The target is a putative gamma-glutamylcyclotransferase, CG2811-like, from Saccoglossus kowalevskii.

Target sequence: MADTGDGILHRIFVYGTLKKGQPNHNLITNPYNGTAIYIGKARSVDRWPLVVASALNIPVILDKIGHGQEIQGELYDVDDNKLTSCDYLEDHPRWYLRRKIDVELSTKPVRREHVWAYVMHNFKEEFLDLPMLKSYDAEDFKFILPSERSGFKDVISLFKR

Starting minibinder: MNEEEFLKAAAELFQQAAELLKEKAENPEKYSDEDVKKILIQLFADYNQAYYHYQKWKEKQAQ

Co-folded model of the target and the binder:
């Protein structure tokens, strides 16, 4: 049975591990945490710094519009439950804010839309020295064992500053 | 990552989850219930990354 969307659907731009073929895409496709509808590929209208921050290899857009590159990603329409699940995953650490950004859809004709995206607002200045990407692919990054990081303390530090 | 590396990573992630739960039980005011939930979700996301790299290694072996 198709979800008719008793509530409002929210259009989100995903650019990291939630994309098709990336490690956490199953959060998007999982029917038990809400509904997601794939809309298509998109690219940010403005330039943004997309970096891979910390030993956790987390891709994040830094909230410094005009710097970096036009970011390649995907658009999904999600219900409130799915959005909450995304907020837990993509809103780490706590400084990540869900905000609206302008994207262009790869349609004919090209459409511009104002959609939700997760950005890191309160980022460490040294993140601006990291390589700035157009697109994230987890295959480009080596998994780092938890014992080679501070374990769940690394995760805790993302939440407590 | 090959199969051995993946199994070690998965085991370490489960050990981290167990340590977190043990610390919550022994010192309940150190972590809120919400903090525990968020940390567990991230440990599972780490497992997904390990599994992803293992699957990619397997695909390359099949070529």
């Amino acid at each position: 049975m198709a979800d008719t969307g008793d509530g409002i659907l929210h259009r989100i731009f995903v650019y990291g591990t939630l994309k098709k073929g990336q490690p956490n895409h199953n959060l998007i496709t999982n029917p038990y945490n809400g509904t997601a509808i794939y809309i298509g590929k998109a690219r940010s209208v403005d330039r943004w710094p997309l970096v891979v921050a910390s030993a956790l290899n987390i891709p994040v857009i830094l909230d410094k519009i005009g710097h970096g590159q036009e970011i390649q990603g995907e658009l999904y329409d999600v219900d409130d439950n799915k959005l909450t699940s995304c907020d837990y995953l993509e809103d780490h650490p706590r400084w990540y804010l869900r905000r609206k950004i302008d994207v262009e859809l790869s349609t004919k004709p090209v459409r511009r839309e104002h959609v939700w995206a997760y950005v890191m607002h309160n980022f460490k200045e040294e993140f601006l020295d990291l390589p700035m990407l157009k697109s994230y692919d987890a295959e480009d990054f080596k998994f780092i064992l938890p014992s080679e990081r501070s374990g769940f303390k690394d995760v805790i530090s993302l939440f407590k500053r | 990552m090959n199969e051995e590396e993946f199994l070690k990573a998965a085991a370490e992630l489960f050990q981290q989850a167990a340590e977190l739960l043990k610390e919550k039980a022994e010192n309940p005011e150190k972590y809120s219930d919400e903090d525990v939930k968020k940390i567990l979700i991230q440990l599972f996301a780490d497992y997904n990354q390990a599994y992803y790299h293992y699957q990619k290694w397997k695909e390359k072996q099949a070529q």

All structures and outcomes here are computed predictions, untested by experiment.

## Mutant 1

How does K37R/Y52W, in helix 2, compare with the starting design?

Prediction: Binding is improved, and this mutant becomes the incumbent. R37 rests against target Y88, as lysine did. The larger W52 ring still covers target P23 and A138, trading a hydrogen bond to the target's E139 backbone for one to G21. Neither mutation's share is isolated.

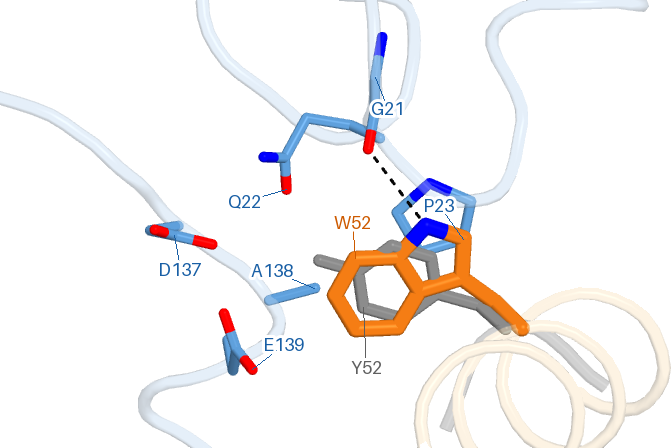
Y52W beside target G21, P23, A138 and E139, with the old side chain gray, the new orange and target residues blue. The close-ups each come from a single predicted structure, whose polar contacts are dashed; the discussion ignores those that don't recur across predictions.

## Mutant 2

What does K8R/Q42L/D46G do?

Prediction: It scores far below the incumbent. Position 8 stays peripheral, and L42 gains hydrophobic partners, including target W95 and F152. But G46 gives up the salt bridge to target R149, and glycine may also loosen helix 2.

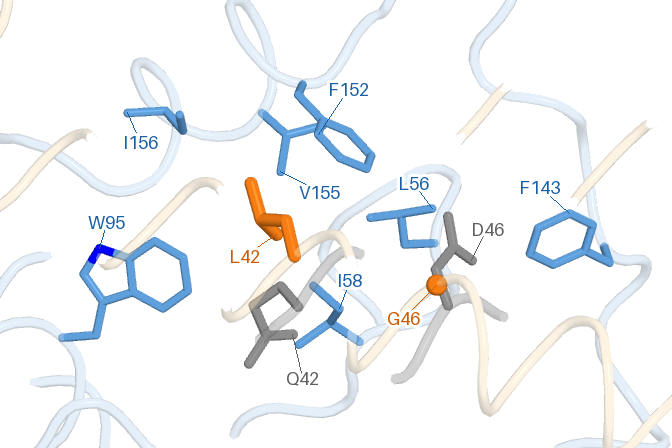
Q42L and D46G with target L56, W95, F143 and F152.

## Mutant 3

How does K8R/L20V/E34H fare?

Prediction: Affinity decreases. R8 has no lasting target contact, V20 still meets target F152, and H34 gains a hydrogen bond to target D91. Binder Q16 loses its hold on target G151 and F152, so a less settled helix 1 may outweigh the new bond.

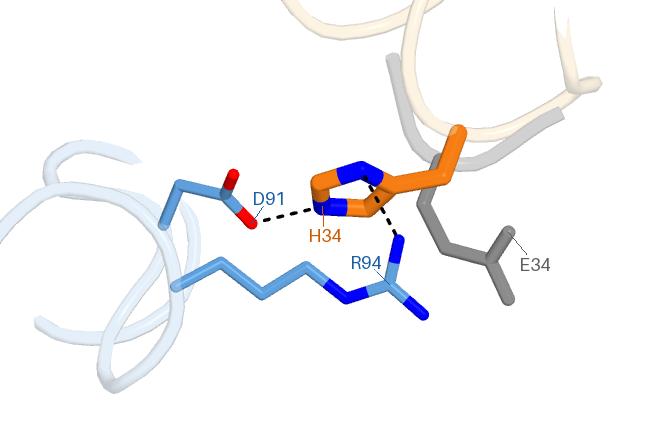
E34H near target D91 and R94.

## Mutant 4

What follows from E12L/Q42M/Q49D?

Prediction: The mutant binds far worse in the model, which finds no reliable placement for it. Binder E12 had hydrogen-bonded to target S147, which a leucine side chain cannot do. Q42 had touched target V155, and Q49 lay against target P23 and F143, where a short, charged aspartate may fit poorly.

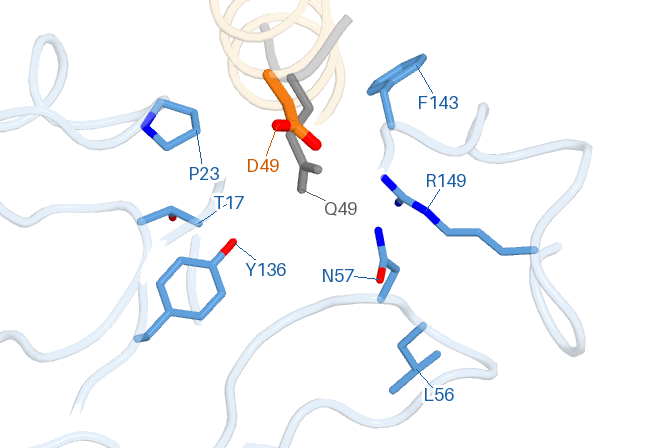
Q49D among target P23, L56 and F143.

## Mutant 5

How does helix 2 respond to A50G/K60Y?

Prediction: Binding is greatly reduced, with no dependable docking. The mutations remove the methyl group that A50 set against target F143 and the charge that paired K60 with target E139. Either loss could matter.

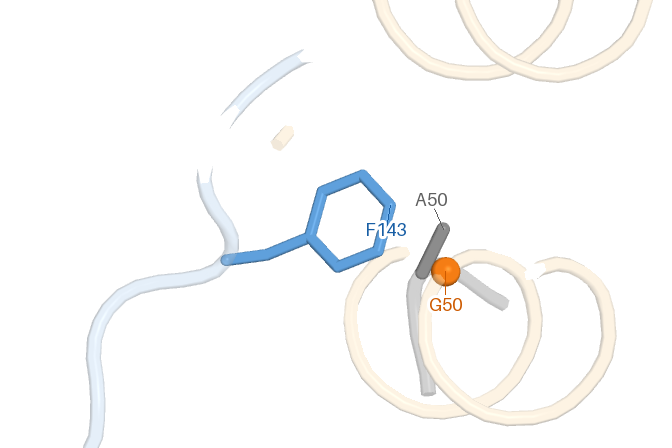
A50G next to target F143.

## Mutant 6

What about two aromatic residues, D35F/Q49W?

Prediction: This scores far below the incumbent, and the binder's position becomes uncertain. Phenylalanine cannot keep D35's salt bridge to target R94, and tryptophan may be too bulky for Q49's place by target P23 and F143.

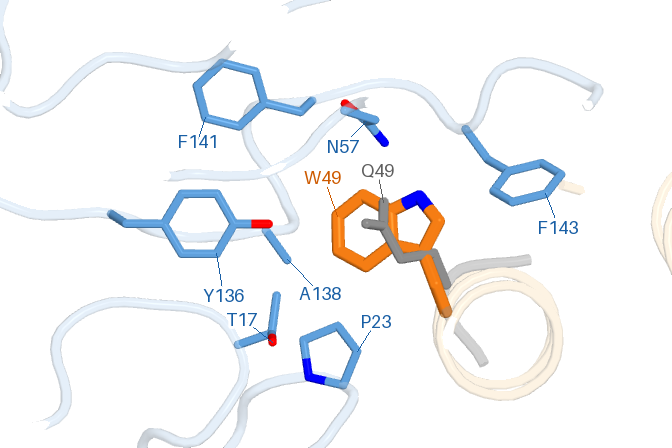
Q49W surrounded by target T17, P23, N57 and F143.

## Mutant 7

What happens with Y31L/S32M, in the loop between the helices?

Prediction: The modelled binding is weaker. Y31 leaned on target F152 and I156, contacts the smaller leucine does not sustain. Position 32 makes no persistent contact as serine or methionine, so the lost ring is the likelier cause.

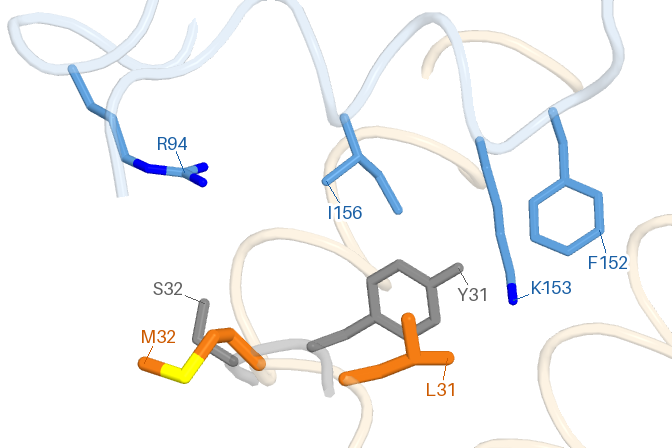
Y31L and S32M near target F152 and I156.

## Mutant 8

Where does L13A/K38M land?

Prediction: Far below the incumbent. A13 no longer reaches target P146. M38 keeps lysine's packing against target D91 and W95 but lacks the amino group to hydrogen-bond with the target's L89 backbone. Each helix thus loses a contact.

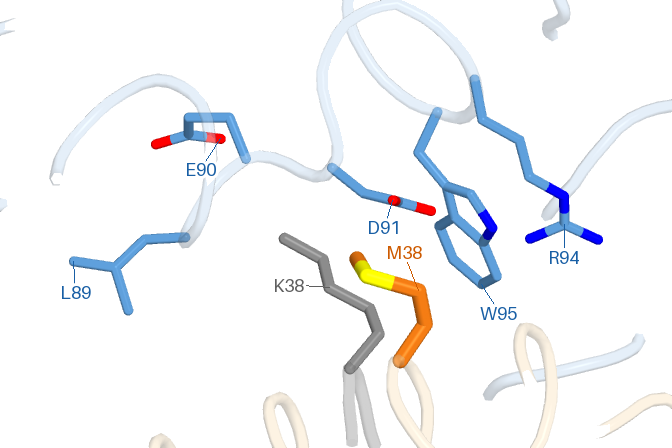
K38M with target L89, D91 and W95.

## Mutant 9

What is the effect of A9G/A45P, one mutation in each helix?

Prediction: Affinity decreases. G9 loses alanine's contact with target F143, and P45 loses a glancing one with target N24. Glycine and proline both tend to destabilize helices, which may contribute.

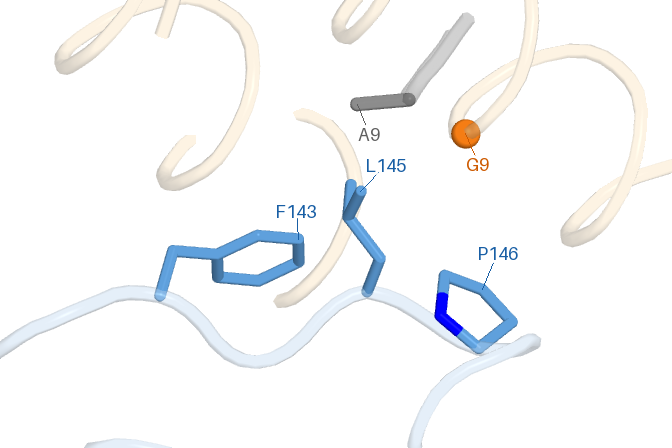
A9G near target F143, L145 and P146.

## Mutant 10

How does A9E/K38E/N48L compare?

Prediction: It is expected to bind much more weakly. E9 hydrogen-bonds to target S147, but binder E12 loses those same bonds. E38 swaps the target's L89 backbone for H92 and brings negative charge near target D91, a probable repulsion. L48 forfeits asparagine's hydrogen bond to target N24.

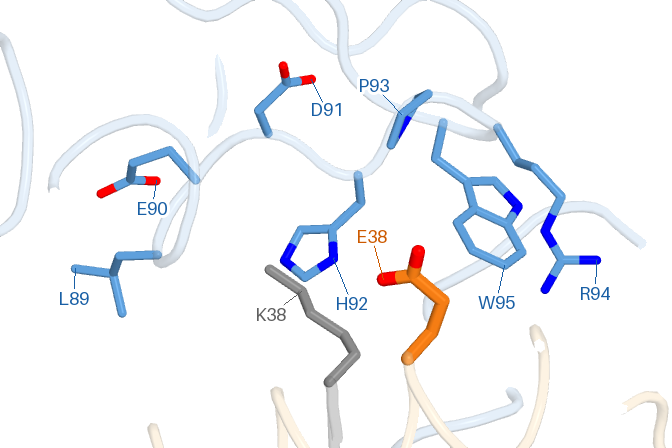
K38E beside target L89, D91, H92 and W95.

## Mutant 11

What comes of R37K/F44E/A45G?

Prediction: Binding is improved, making this the new incumbent. The restored K37 stays on target Y88. E44 touches target L27, where phenylalanine had no stable contact, and the G45 backbone hydrogen-bonds to target N24. Binder Q42 and N48 gain hydrogen bonds to the target's Y88 backbone and N26, respectively. Together, the mutations may let helix 2 sit closer.

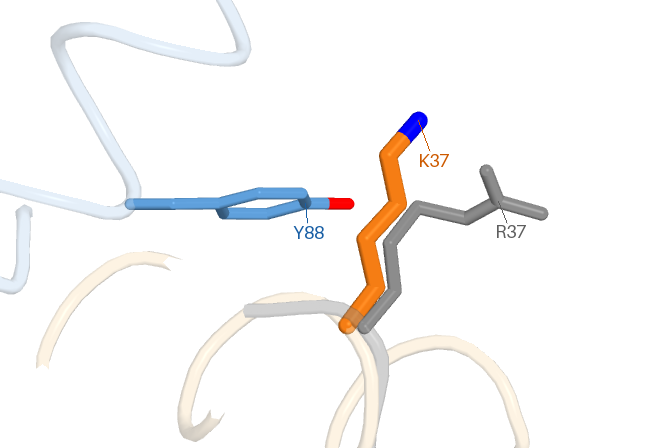
R37K beside target Y88, with the old binder overlaid on the new pose.

## Mutant 12

What does K37E/I41L change?

Prediction: Affinity decreases sharply. E37 hydrogen-bonds to target Y88, but L41 keeps only Y88 of isoleucine's partners, target Y88 and L89. The binder shifts, and the newly gained bonds from Q42 and N48 disappear. Side-chain shape at 41 or charge at 37 could be responsible.

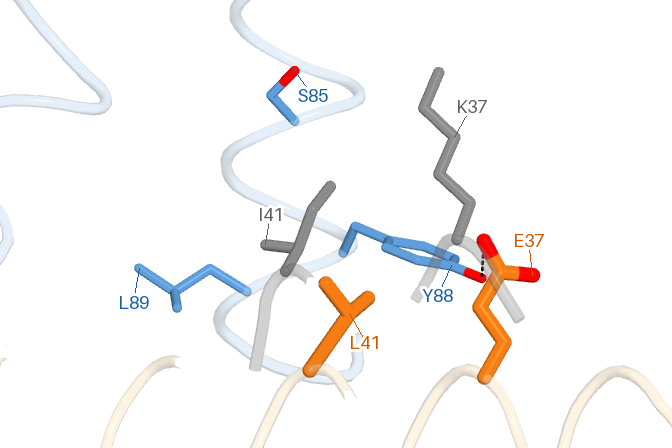
I41L and K37E with target S85, Y88 and L89.

## Mutant 13

How does A9M/W52G perform?

Prediction: It scores far below the incumbent, without a trustworthy binding position. Glycine removes the ring that covered target P23, A138 and E139 and hydrogen-bonded to target G21. That is the likelier cause, though methionine might crowd A9's spot against target L145.

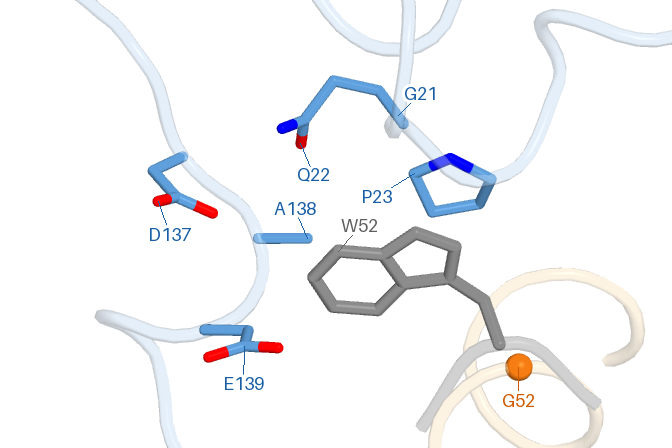
W52G with target G21, P23, A138 and E139.

## Mutant 14

What results from D46L/Q49M/H53Y?

Prediction: Binding is reduced. L46 touches target L56 but cannot pair with target R149. M49 trades target F143 for T17 and N57, while Y53 adds hydrogen bonds to target N57 and A138. The binder moves, losing E12's side-chain bond to target S147 and W52's bond to target G21, so the new contacts apparently fail to compensate.

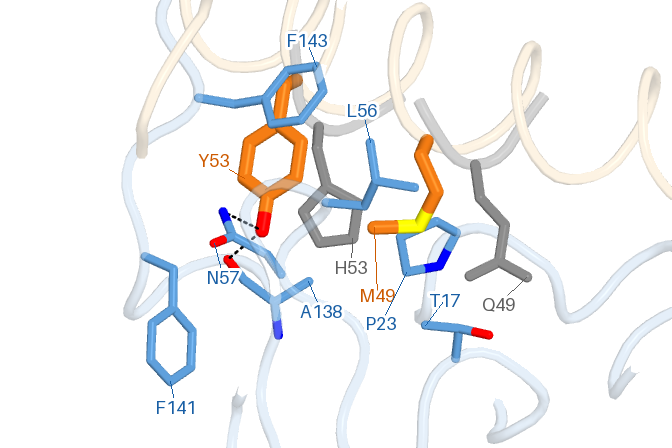
Q49M and H53Y near target P23, N57, A138 and F143, with the old binder overlaid on the new pose.

## Mutant 15

What does L43I/Y51D do in helix 2?

Prediction: The mutant binds more tightly in the model and becomes the incumbent. Neither position consistently touches the target, before or after, so direct contacts do not explain it. Binder E12 gains contact with target L145, and Q16 and E19 with target V155, perhaps through altered helix packing.

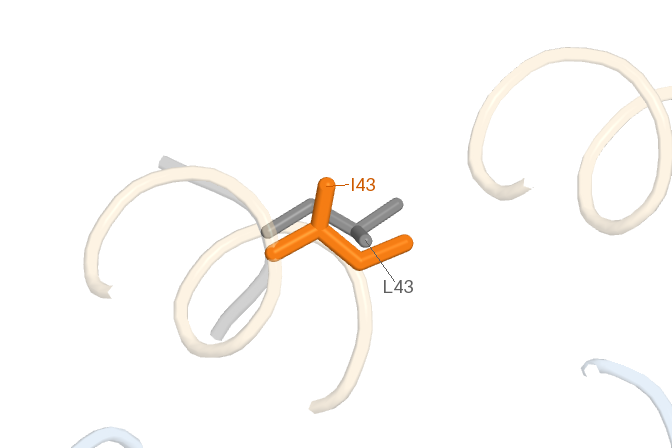
L43I, with no target residue close enough to draw.

## Mutant 16

How does D46F/W52F fare?

Prediction: Binding is greatly reduced. F46 abandons target F143 and the salt bridge to R149. F52 retains the packing on target P23, A138 and E139 but has no ring NH to donate to target G21. The binder shifts, and its E12 lets go of target S147.

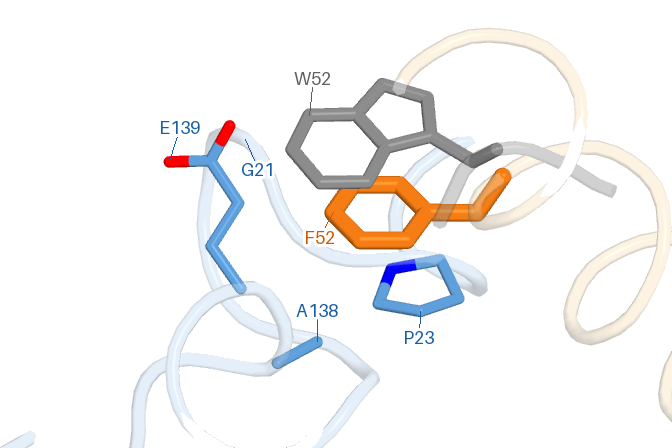
W52F beside target G21, P23, A138 and E139.

## What the predictions favor

Mutant 15 is the best overall, carrying L43I/F44E/A45G/Y51D/Y52W. It is predicted to bind far better than the starting design, with a confidently modelled interface.

Final sequence: MNEEEFLKAAAELFQQAAELLKEKAENPEKYSDEDVKKILIQIEGDYNQADWHYQKWKEKQAQ

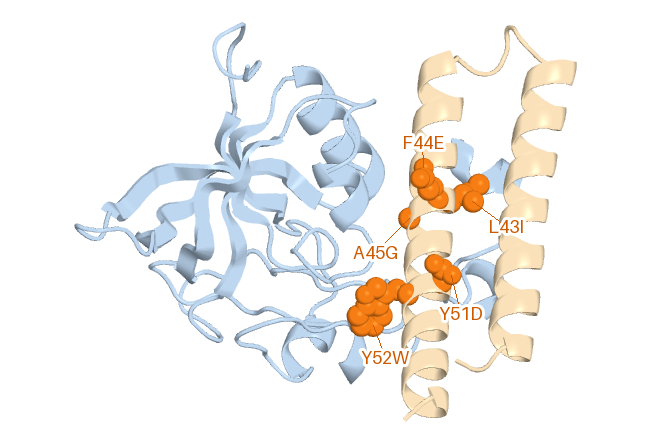
The final complex, with the target pale blue, the binder pale orange and side chains changed from the start as orange spheres.

Because mutations came in groups, single-position preferences are inferences. Helix 2 carries most of the interface. The predictions favor a large aromatic hydrogen-bond donor, W52, over target P23 and G21, and an acidic D46 facing target R149. Binder Q49, A50 and H53 gather around target F143, while a tiny G45 and polar N48 suit target N24 and N26.

Around target Y88, L89 and D91, the favored residues are positively charged K37 and K38, branched I41 and hydrogen-bonding Q42. Binder K60 pairs with target E139. Elsewhere, E12 hydrogen-bonds to target S147, hydrophobic L13 covers target P146, and L20, Y31 and I39 meet target F159.

The predictions argue against replacing the charged and polar anchors with hydrophobic residues, putting acids at 37 or 38, shrinking 13, 50 or 52, and placing proline at 45. New contacts do not appear to pay when established ones are lost.